User: A tyrosine is the lone aromatic residue in a helical patch on celeriac non-specific lipid-transfer protein 2. How does this nanobody meet it?

Target: ATCSAVQLSPCLAAITKNTPPSAACCNKLKEQKPCLCGYLKDPNLKNYVNSPGARKTASSCGVALKC

Starting nanobody: QVQLVESGGGSVQAGGSLRLSCAASGNIDSIKLFGWFRQAPGKEREGVAALDRNSGRTYYADSVKGRFTVSLDNAKNTVYLQMNSLKPEDTALYYCAAADLGGFPFWNHEVIYDYWGQGTQVTVSA

The predicted pose of the binder on its target:
């Protein structure tokens, strides 16, 4: 898959507003799964992907958010 | 809490210029990003420009690049949008917004912004 953090935009509501993730969000997390470790290491993205909301979102979608 | 108050809107002929201002007050120390959005009649609100407070990095929609400039006066806690070479399609209600998150890469997504102003109208006649 092409790695681009903008691909995760369908997850922004779940990540930032503590809402349940949409099907679109979960599908993008699964597509982007090989990229997630890179995103976690990027200091520009940490407040978006290394947050309690991001962990809850990933868990709800069944996707491990880890390196 | 953070209050944002826009001003500077008005009517102008195509090719003209306007400068919008957004005065920020309240508990602004946590604010990392200021954004400008606009909503034309019958359209969804869209991101126009944004500025990261600490780095000064700026972001622009393709439709306004080269014509609009966002800037910040830290002494006055006021964000500006300089709009040059205005076109009728720039007609919209313009909103100032603020967020506790950096702008890369989601600066143009409304959901990341926690505070919003009331909007100021810009009308560009042919």
């Amino acid at each position: 898959a092409t790695c681009s953090a903008v691909q995760l935009s369908p997850c922004l509501a779940a990540i930032t507003k503590n809402t349940p993730p949409s099907a679109a969000c979960c599908n993008k997390l699964k597509e982007q799964k090989p990229c997630l470790c890179g995103y976690l290491k990027d200091p520009n993205l940490k407040n978006y992907v290394n947050s309690p909301g991001a962990r809850k979102t990933a868990s709800s979608c069944g996707v491990a958010l880890k390196c | 809490q953070v209050q944002l108050v826009e001003s500077g809107g008005g009517s102008v002929q195509a090719g003209g210029s306007l400068r919008l201002s957004c005065a920020a007050s309240g508990n602004i120390d946590s604010i990392k990003l200021f954004g400008w959005f606009r909503q034309a009649p019958g359209k969804e609100r869209e991101g126009v420009a944004a500025l990261d407070r600490n780095s000064g990095r700026t972001y622009y929609a393709d439709s306004v690049k080269g014509r609009f400039t966002v800037s910040l006066d830290n002494a006055k806690n006021t964000v500006y949008l300089q709009m040059n070479s205005l076109k009728p399609e720039d007609t919209a209600l313009y909103y100032c917004a603020a967020a506790d998150l950096g702008g890369f890469p989601f600066w143009n997504h409304e959901v990341i912004y926690d505070y919003w102003g009331q909007g100021t109208q810009v009308t560009v006649s042919a």

Reply: All structures and binding outcomes here are computed, not measured. Numbering runs sequentially along each chain.

The binder uses its CDR3 loop. Its Gly102 backbone hydrogen-bonds to that tyrosine, target Tyr48, while its Leu101 and Phe106 rest against it. Binder Phe106, His109, Val111 and Ile112 surround target Leu12, and binder Asp114 forms a salt bridge with target Lys17.

User: With that as the baseline, does p.Gly102Asp/p.Asn108Leu/p.Val111Pro improve binding?

Reply: No, a large regression is predicted, with no reliable pose. Binder Asn108 has no steady contact to lose, but Gly102 and Val111 make backbone hydrogen bonds to target Tyr48 and Lys17. Proline lacks an amide hydrogen and might break the latter bond, though no substitution is isolated.

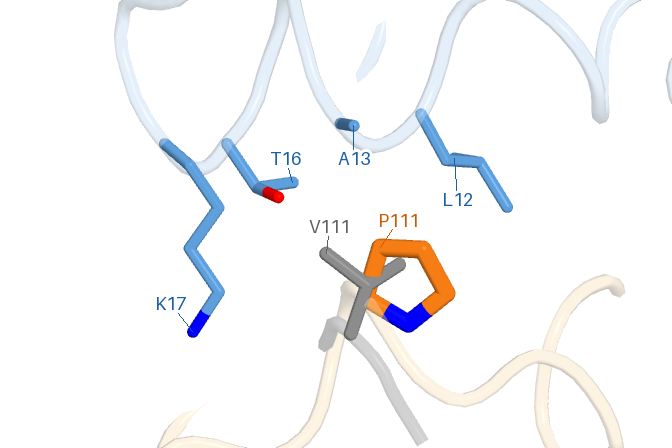
Binder p.Val111Pro is shown near target Leu12 and Lys17, with the old side chain gray, the new one orange and target residues blue. Throughout, dashed lines are the polar contacts of just the one model drawn; the discussion ignores those that don't recur across predictions.

User: Does p.Pro105Phe/p.His109Thr/p.Tyr113Asn reduce affinity?

Reply: Yes, predicted affinity falls sharply, and the placement becomes uncertain. In the baseline, binder Pro105 sits against target Val6 and Leu45, His109 covers target Ser9 and Leu12, and Tyr113 grazes target Lys17. Losing proline's rigidity may unsettle the loop.

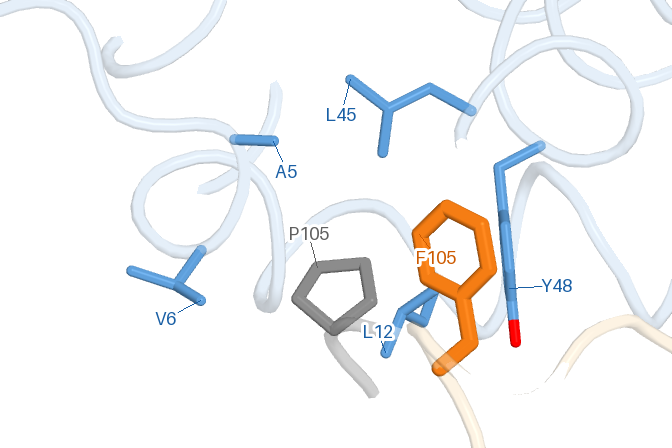
Binder p.Pro105Phe is overlaid on the earlier pose, near target Val6 and Leu45.

User: Is p.Phe106Tyr/p.His109Tyr a poorer binder than the baseline?

Reply: No, it is predicted to bind better and becomes the baseline. Binder Tyr106 keeps a ring against target Leu12 and Tyr48 and adds a hydrogen bond to the target's Ala5 backbone, plausibly through its hydroxyl. Tyr109 still covers target Ser9 and Leu12. Binder Leu101 also gains contact with target Thr16, and Phe104 with target Leu45. Either substitution could be responsible.

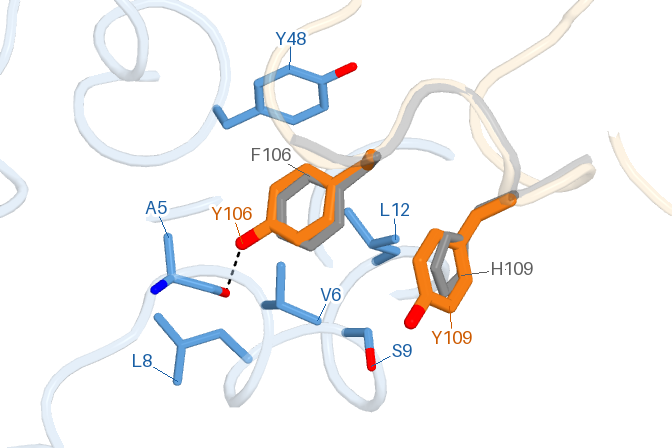
Binder p.Phe106Tyr/p.His109Tyr is shown with target Ala5, Ser9, Leu12 and Tyr48.

User: Claim: p.Gly102Leu/p.Asp114Glu binds better than this new baseline. Agree or disagree?

Reply: Disagree; modelled binding is far worse, with no dependable pose. Glutamate keeps the charge, but its extra length may misalign the salt bridge to target Lys17. Leucine adds bulk where the binder's backbone meets target Tyr48.

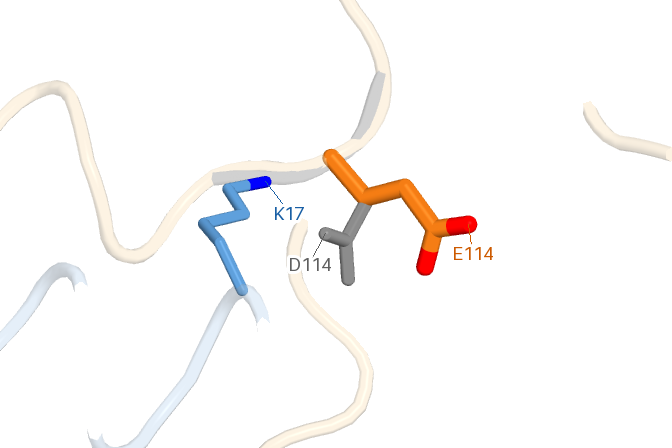
Binder p.Asp114Glu is overlaid on the earlier pose, beside target Lys17.

User: Is p.Leu101Ser/p.Tyr106Leu an improvement?

Reply: No, it is a large computed regression, and the docking is unclear. Serine offers less surface to target Thr16, Asn47 and Tyr48, while a leucine side chain cannot reproduce Tyr106's hydrogen bond to target Ala5. Both losses may matter.

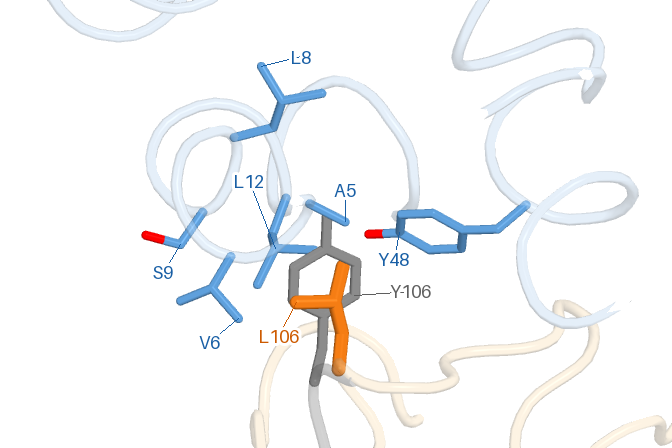
Binder p.Tyr106Leu is shown with target Ala5, Leu12 and Tyr48.

User: Does p.Pro105Leu/p.Tyr106His/p.Tyr113Asn lower affinity?

Reply: Yes, expected affinity drops steeply, and no convincing pose emerges. Histidine is smaller and more polar than tyrosine, perhaps a poor match for target Leu12. The binder also gives up its proline against target Val6 and its ring near target Lys17.

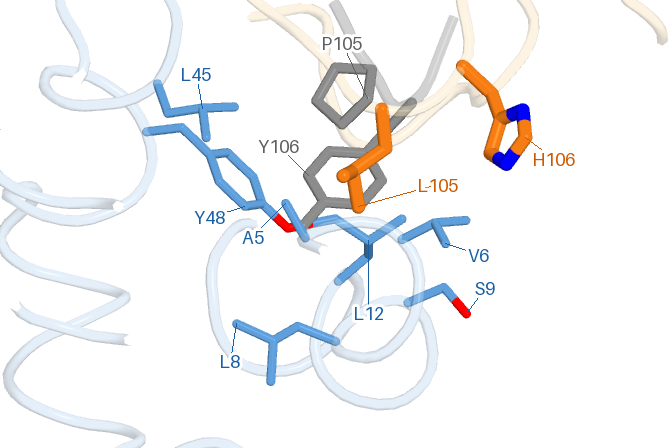
Binder p.Pro105Leu/p.Tyr106His is shown with target Val6, Leu12, Leu45 and Tyr48.

User: Does p.Tyr109Arg/p.Val111Leu/p.Asp114Glu make a poorer binder?

Reply: Yes, far poorer in the prediction, with uncertain placement. Arginine may bring charge too near hydrophobic target Leu12, and leucine may crowd valine's spot against target Ala13 and Lys17. The longer acid at 114 is again a suspect.

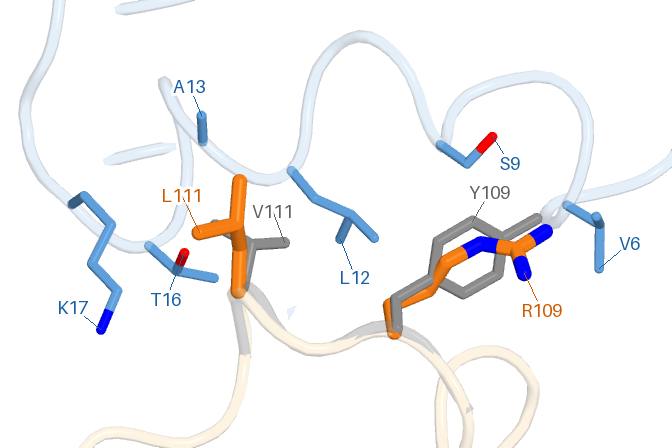
Binder p.Tyr109Arg/p.Val111Leu is overlaid on the earlier pose, near target Ser9, Leu12, Ala13 and Lys17.

User: Claim: p.Asp29Ser/p.Asp52Glu/p.Phe104Tyr beats the baseline. Agree or disagree?

Reply: Agree, predicted binding is better, and all three carry forward. Binder positions 29 in CDR1 and 52 in CDR2 make no steady contact before or after. Phe104 lies against target Asn44 and Leu45, whereas Tyr104 keeps only Leu45. These contacts do not explain the gain.

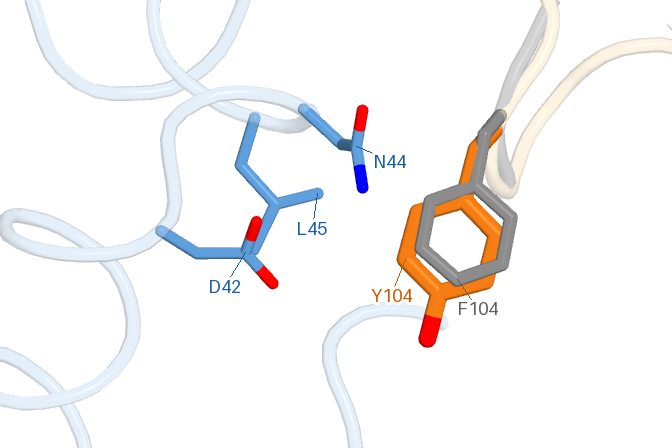
Binder p.Phe104Tyr is shown with target Asp42, Asn44 and Leu45.

User: Does p.Pro105Phe/p.Tyr109Lys improve on that?

Reply: No, modelled binding regresses badly, leaving no trustworthy pose. Phenylalanine may be too large for proline's place against target Ala5, Val6 and Leu45. Lysine replaces the flat ring over target Ser9 and Leu12 with a flexible, charged chain.

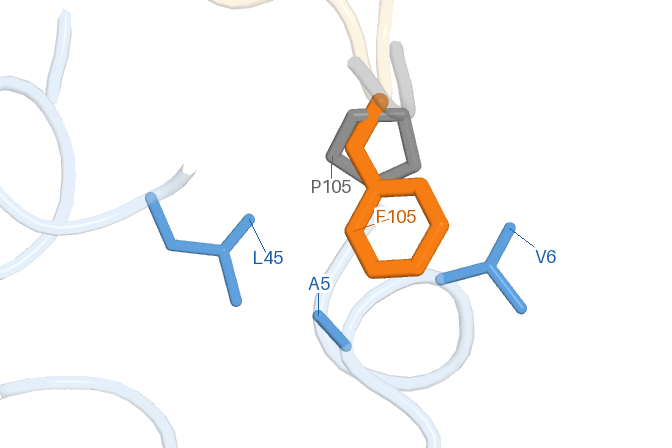
Binder p.Pro105Phe is shown with target Ala5, Val6 and Leu45.

User: Does p.Leu101His/p.Tyr106Pro reduce affinity?

Reply: Yes, computed affinity decreases greatly, and the pose is unresolved. Proline removes the side chain that reaches target Ala5 and Leu12, and may bend the loop. Histidine makes the binder more polar beside target Asn47 and Tyr48.

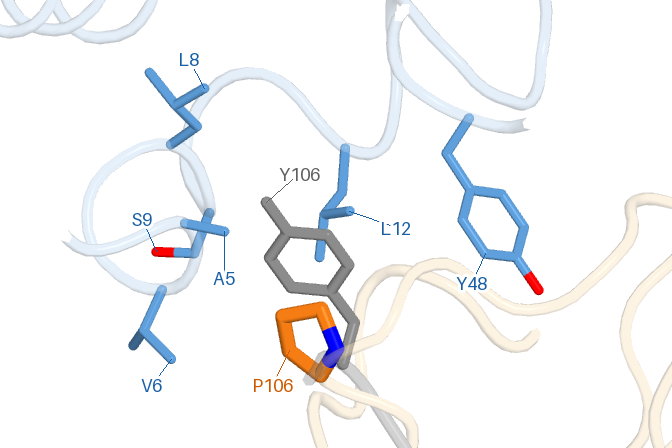
Binder p.Tyr106Pro is shown with target Ala5, Leu12 and Tyr48.

User: Is p.Arg57Val/p.Gly102Arg/p.Tyr113Trp poorer than the baseline?

Reply: Yes, it is predicted to be much poorer, with no clear docking. Binder Arg57 and Tyr113 only brush target Asn44 and Lys17, respectively. A long arginine at 102 might disrupt the backbone bond to target Tyr48, but this step cannot separate the three.

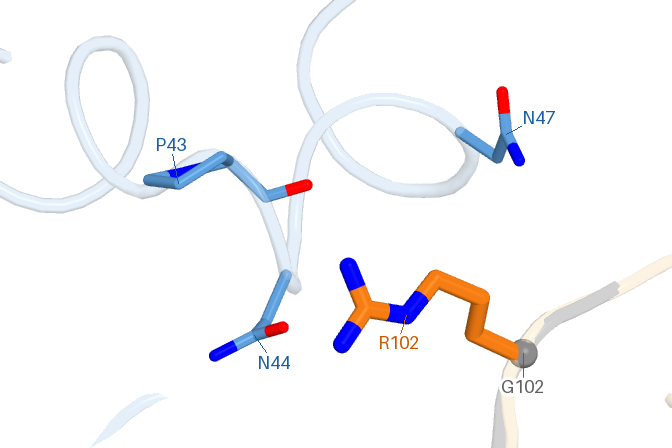
Binder p.Gly102Arg is overlaid on the earlier pose, near target Pro43, Asn44 and Asn47.

User: Claim: p.Gly102Thr/p.Tyr109Leu is a better binder. Agree or disagree?

Reply: Disagree; it is expected to bind worse. Binder Thr102 preserves the backbone hydrogen bond to target Tyr48, so that bond does not require glycine. Leu109, however, only skims target Ser9 and Leu12, suggesting that the lost ring contact is the cost.

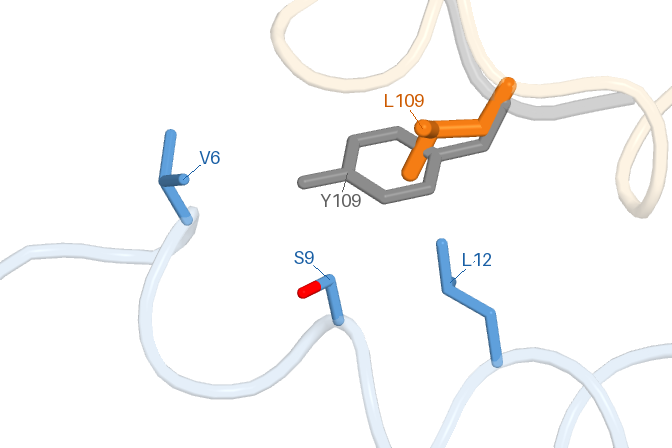
Binder p.Tyr109Leu is shown with target Val6, Ser9 and Leu12.

User: Does p.Lys32Gln/p.Asp114Trp represent an improvement?

Reply: No, the prediction is a severe regression without a reliable pose. Binder Lys32 in CDR1 hardly reaches target Asn47, so the likelier cause is tryptophan, which cannot form a salt bridge with target Lys17.

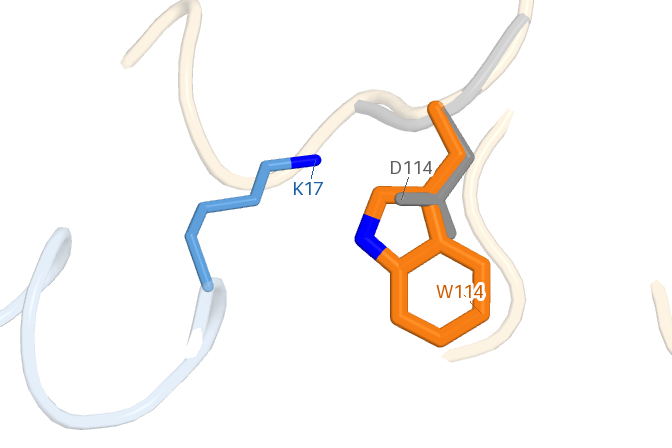
Binder p.Asp114Trp is overlaid on the earlier pose, beside target Lys17.

User: Does p.Arg57Phe/p.Tyr106Trp/p.Asp114Gly weaken affinity?

Reply: Yes, predicted affinity is far lower. Binder Trp106 still lies against target Leu12 and Tyr48 but lacks the hydrogen bond to target Ala5. Gly114 loses the salt bridge, and Phe57 loses a faint contact with target Asn44. Hydrophobic packing apparently does not make up for the missing polar links.

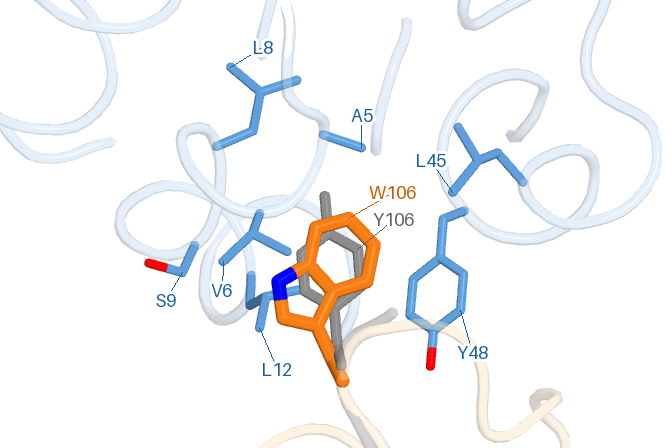
Binder p.Tyr106Trp is shown with target Ala5, Val6, Leu12 and Tyr48.

User: Is p.Gly102Ser/p.Tyr106Asp/p.Ile112Ser a poorer binder?

Reply: Yes, far poorer as modelled, and its placement is doubtful. Binder Tyr106 and Ile112 both cover target Leu12 and Tyr48, a surface that small polar side chains probably suit badly. The effect of Ser102 cannot be separated out.

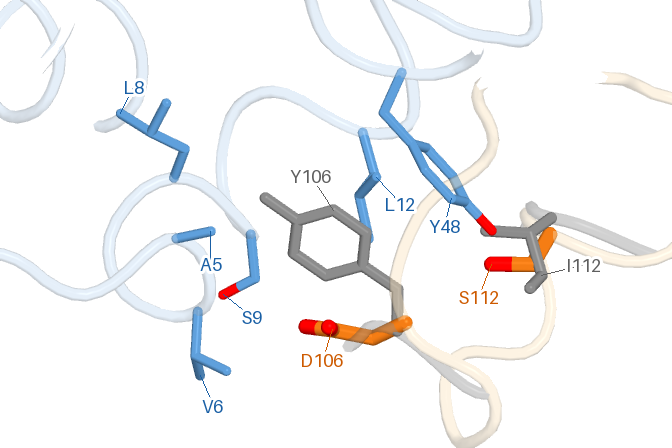
Binder p.Tyr106Asp/p.Ile112Ser is overlaid on the earlier pose, near target Ala5, Leu12 and Tyr48.

User: Claim: p.Ile28Thr/p.Arg53Thr/p.Gly102Pro binds better than the baseline. Agree or disagree?

Reply: Agree, computed binding improves, and all three are kept. Binder Pro102 retains the backbone hydrogen bond and adds packing against target Asn47 and Tyr48; it may also stiffen the loop. Tyr104 gains contact with target Asn44, while Pro105 loses target Ala5. Binder positions 28 and 53 have no steady contact either way, so proline is the plausible but unproven contributor.

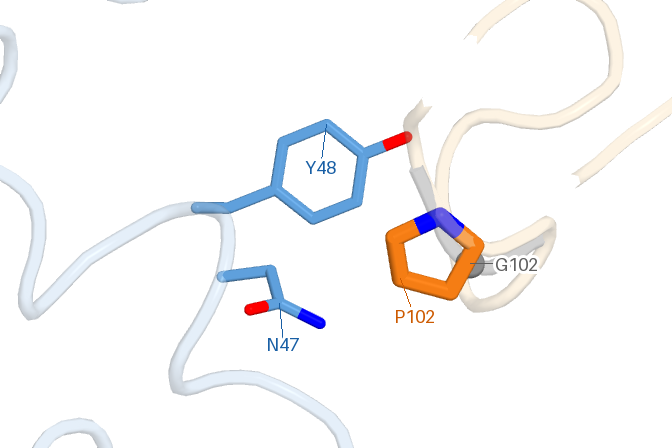
Binder p.Gly102Pro is shown with target Asn47 and Tyr48.

User: Which design is best overall?

Reply: This latest baseline, which has a confidently modelled interface and is predicted to bind far better than the start.

Final nanobody: QVQLVESGGGSVQAGGSLRLSCAASGNTSSIKLFGWFRQAPGKEREGVAALETNSGRTYYADSVKGRFTVSLDNAKNTVYLQMNSLKPEDTALYYCAAADLPGYPYWNYEVIYDYWGQGTQVTVSA

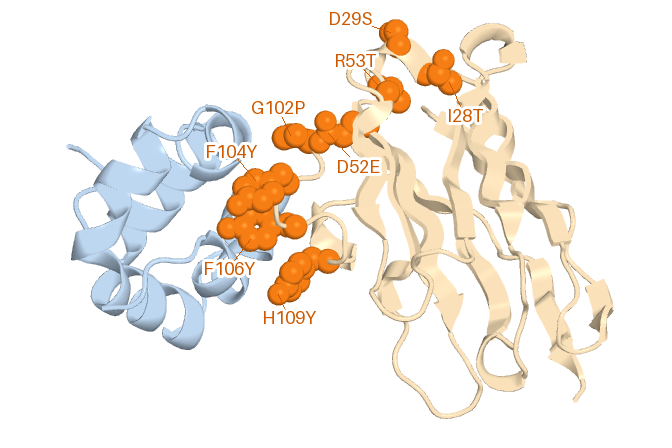
The final complex shows the target in pale blue and the binder in pale orange, with side chains that differ from the start as orange spheres.

User: What does this target want from a binder?

Reply: The predictions favor a CDR3 that covers target Leu12 and Tyr48, with polar links around them. On the binder, that means tyrosine at 106 to pack and hydrogen-bond to target Ala5, another ring at 109, and hydrophobic Leu101, Val111 and Ile112. Compact Pro102 suits target Tyr48, Tyr104 and Pro105 meet target Leu45, and Asp114 joins the backbones of 111 and 113 in holding target Lys17.

They disfavor variants with long side chains at 102, bulk at 105, a nonaromatic residue at 109, or replacements for Tyr106 or Asp114. Because every step combines substitutions, each of these preferences remains an inference.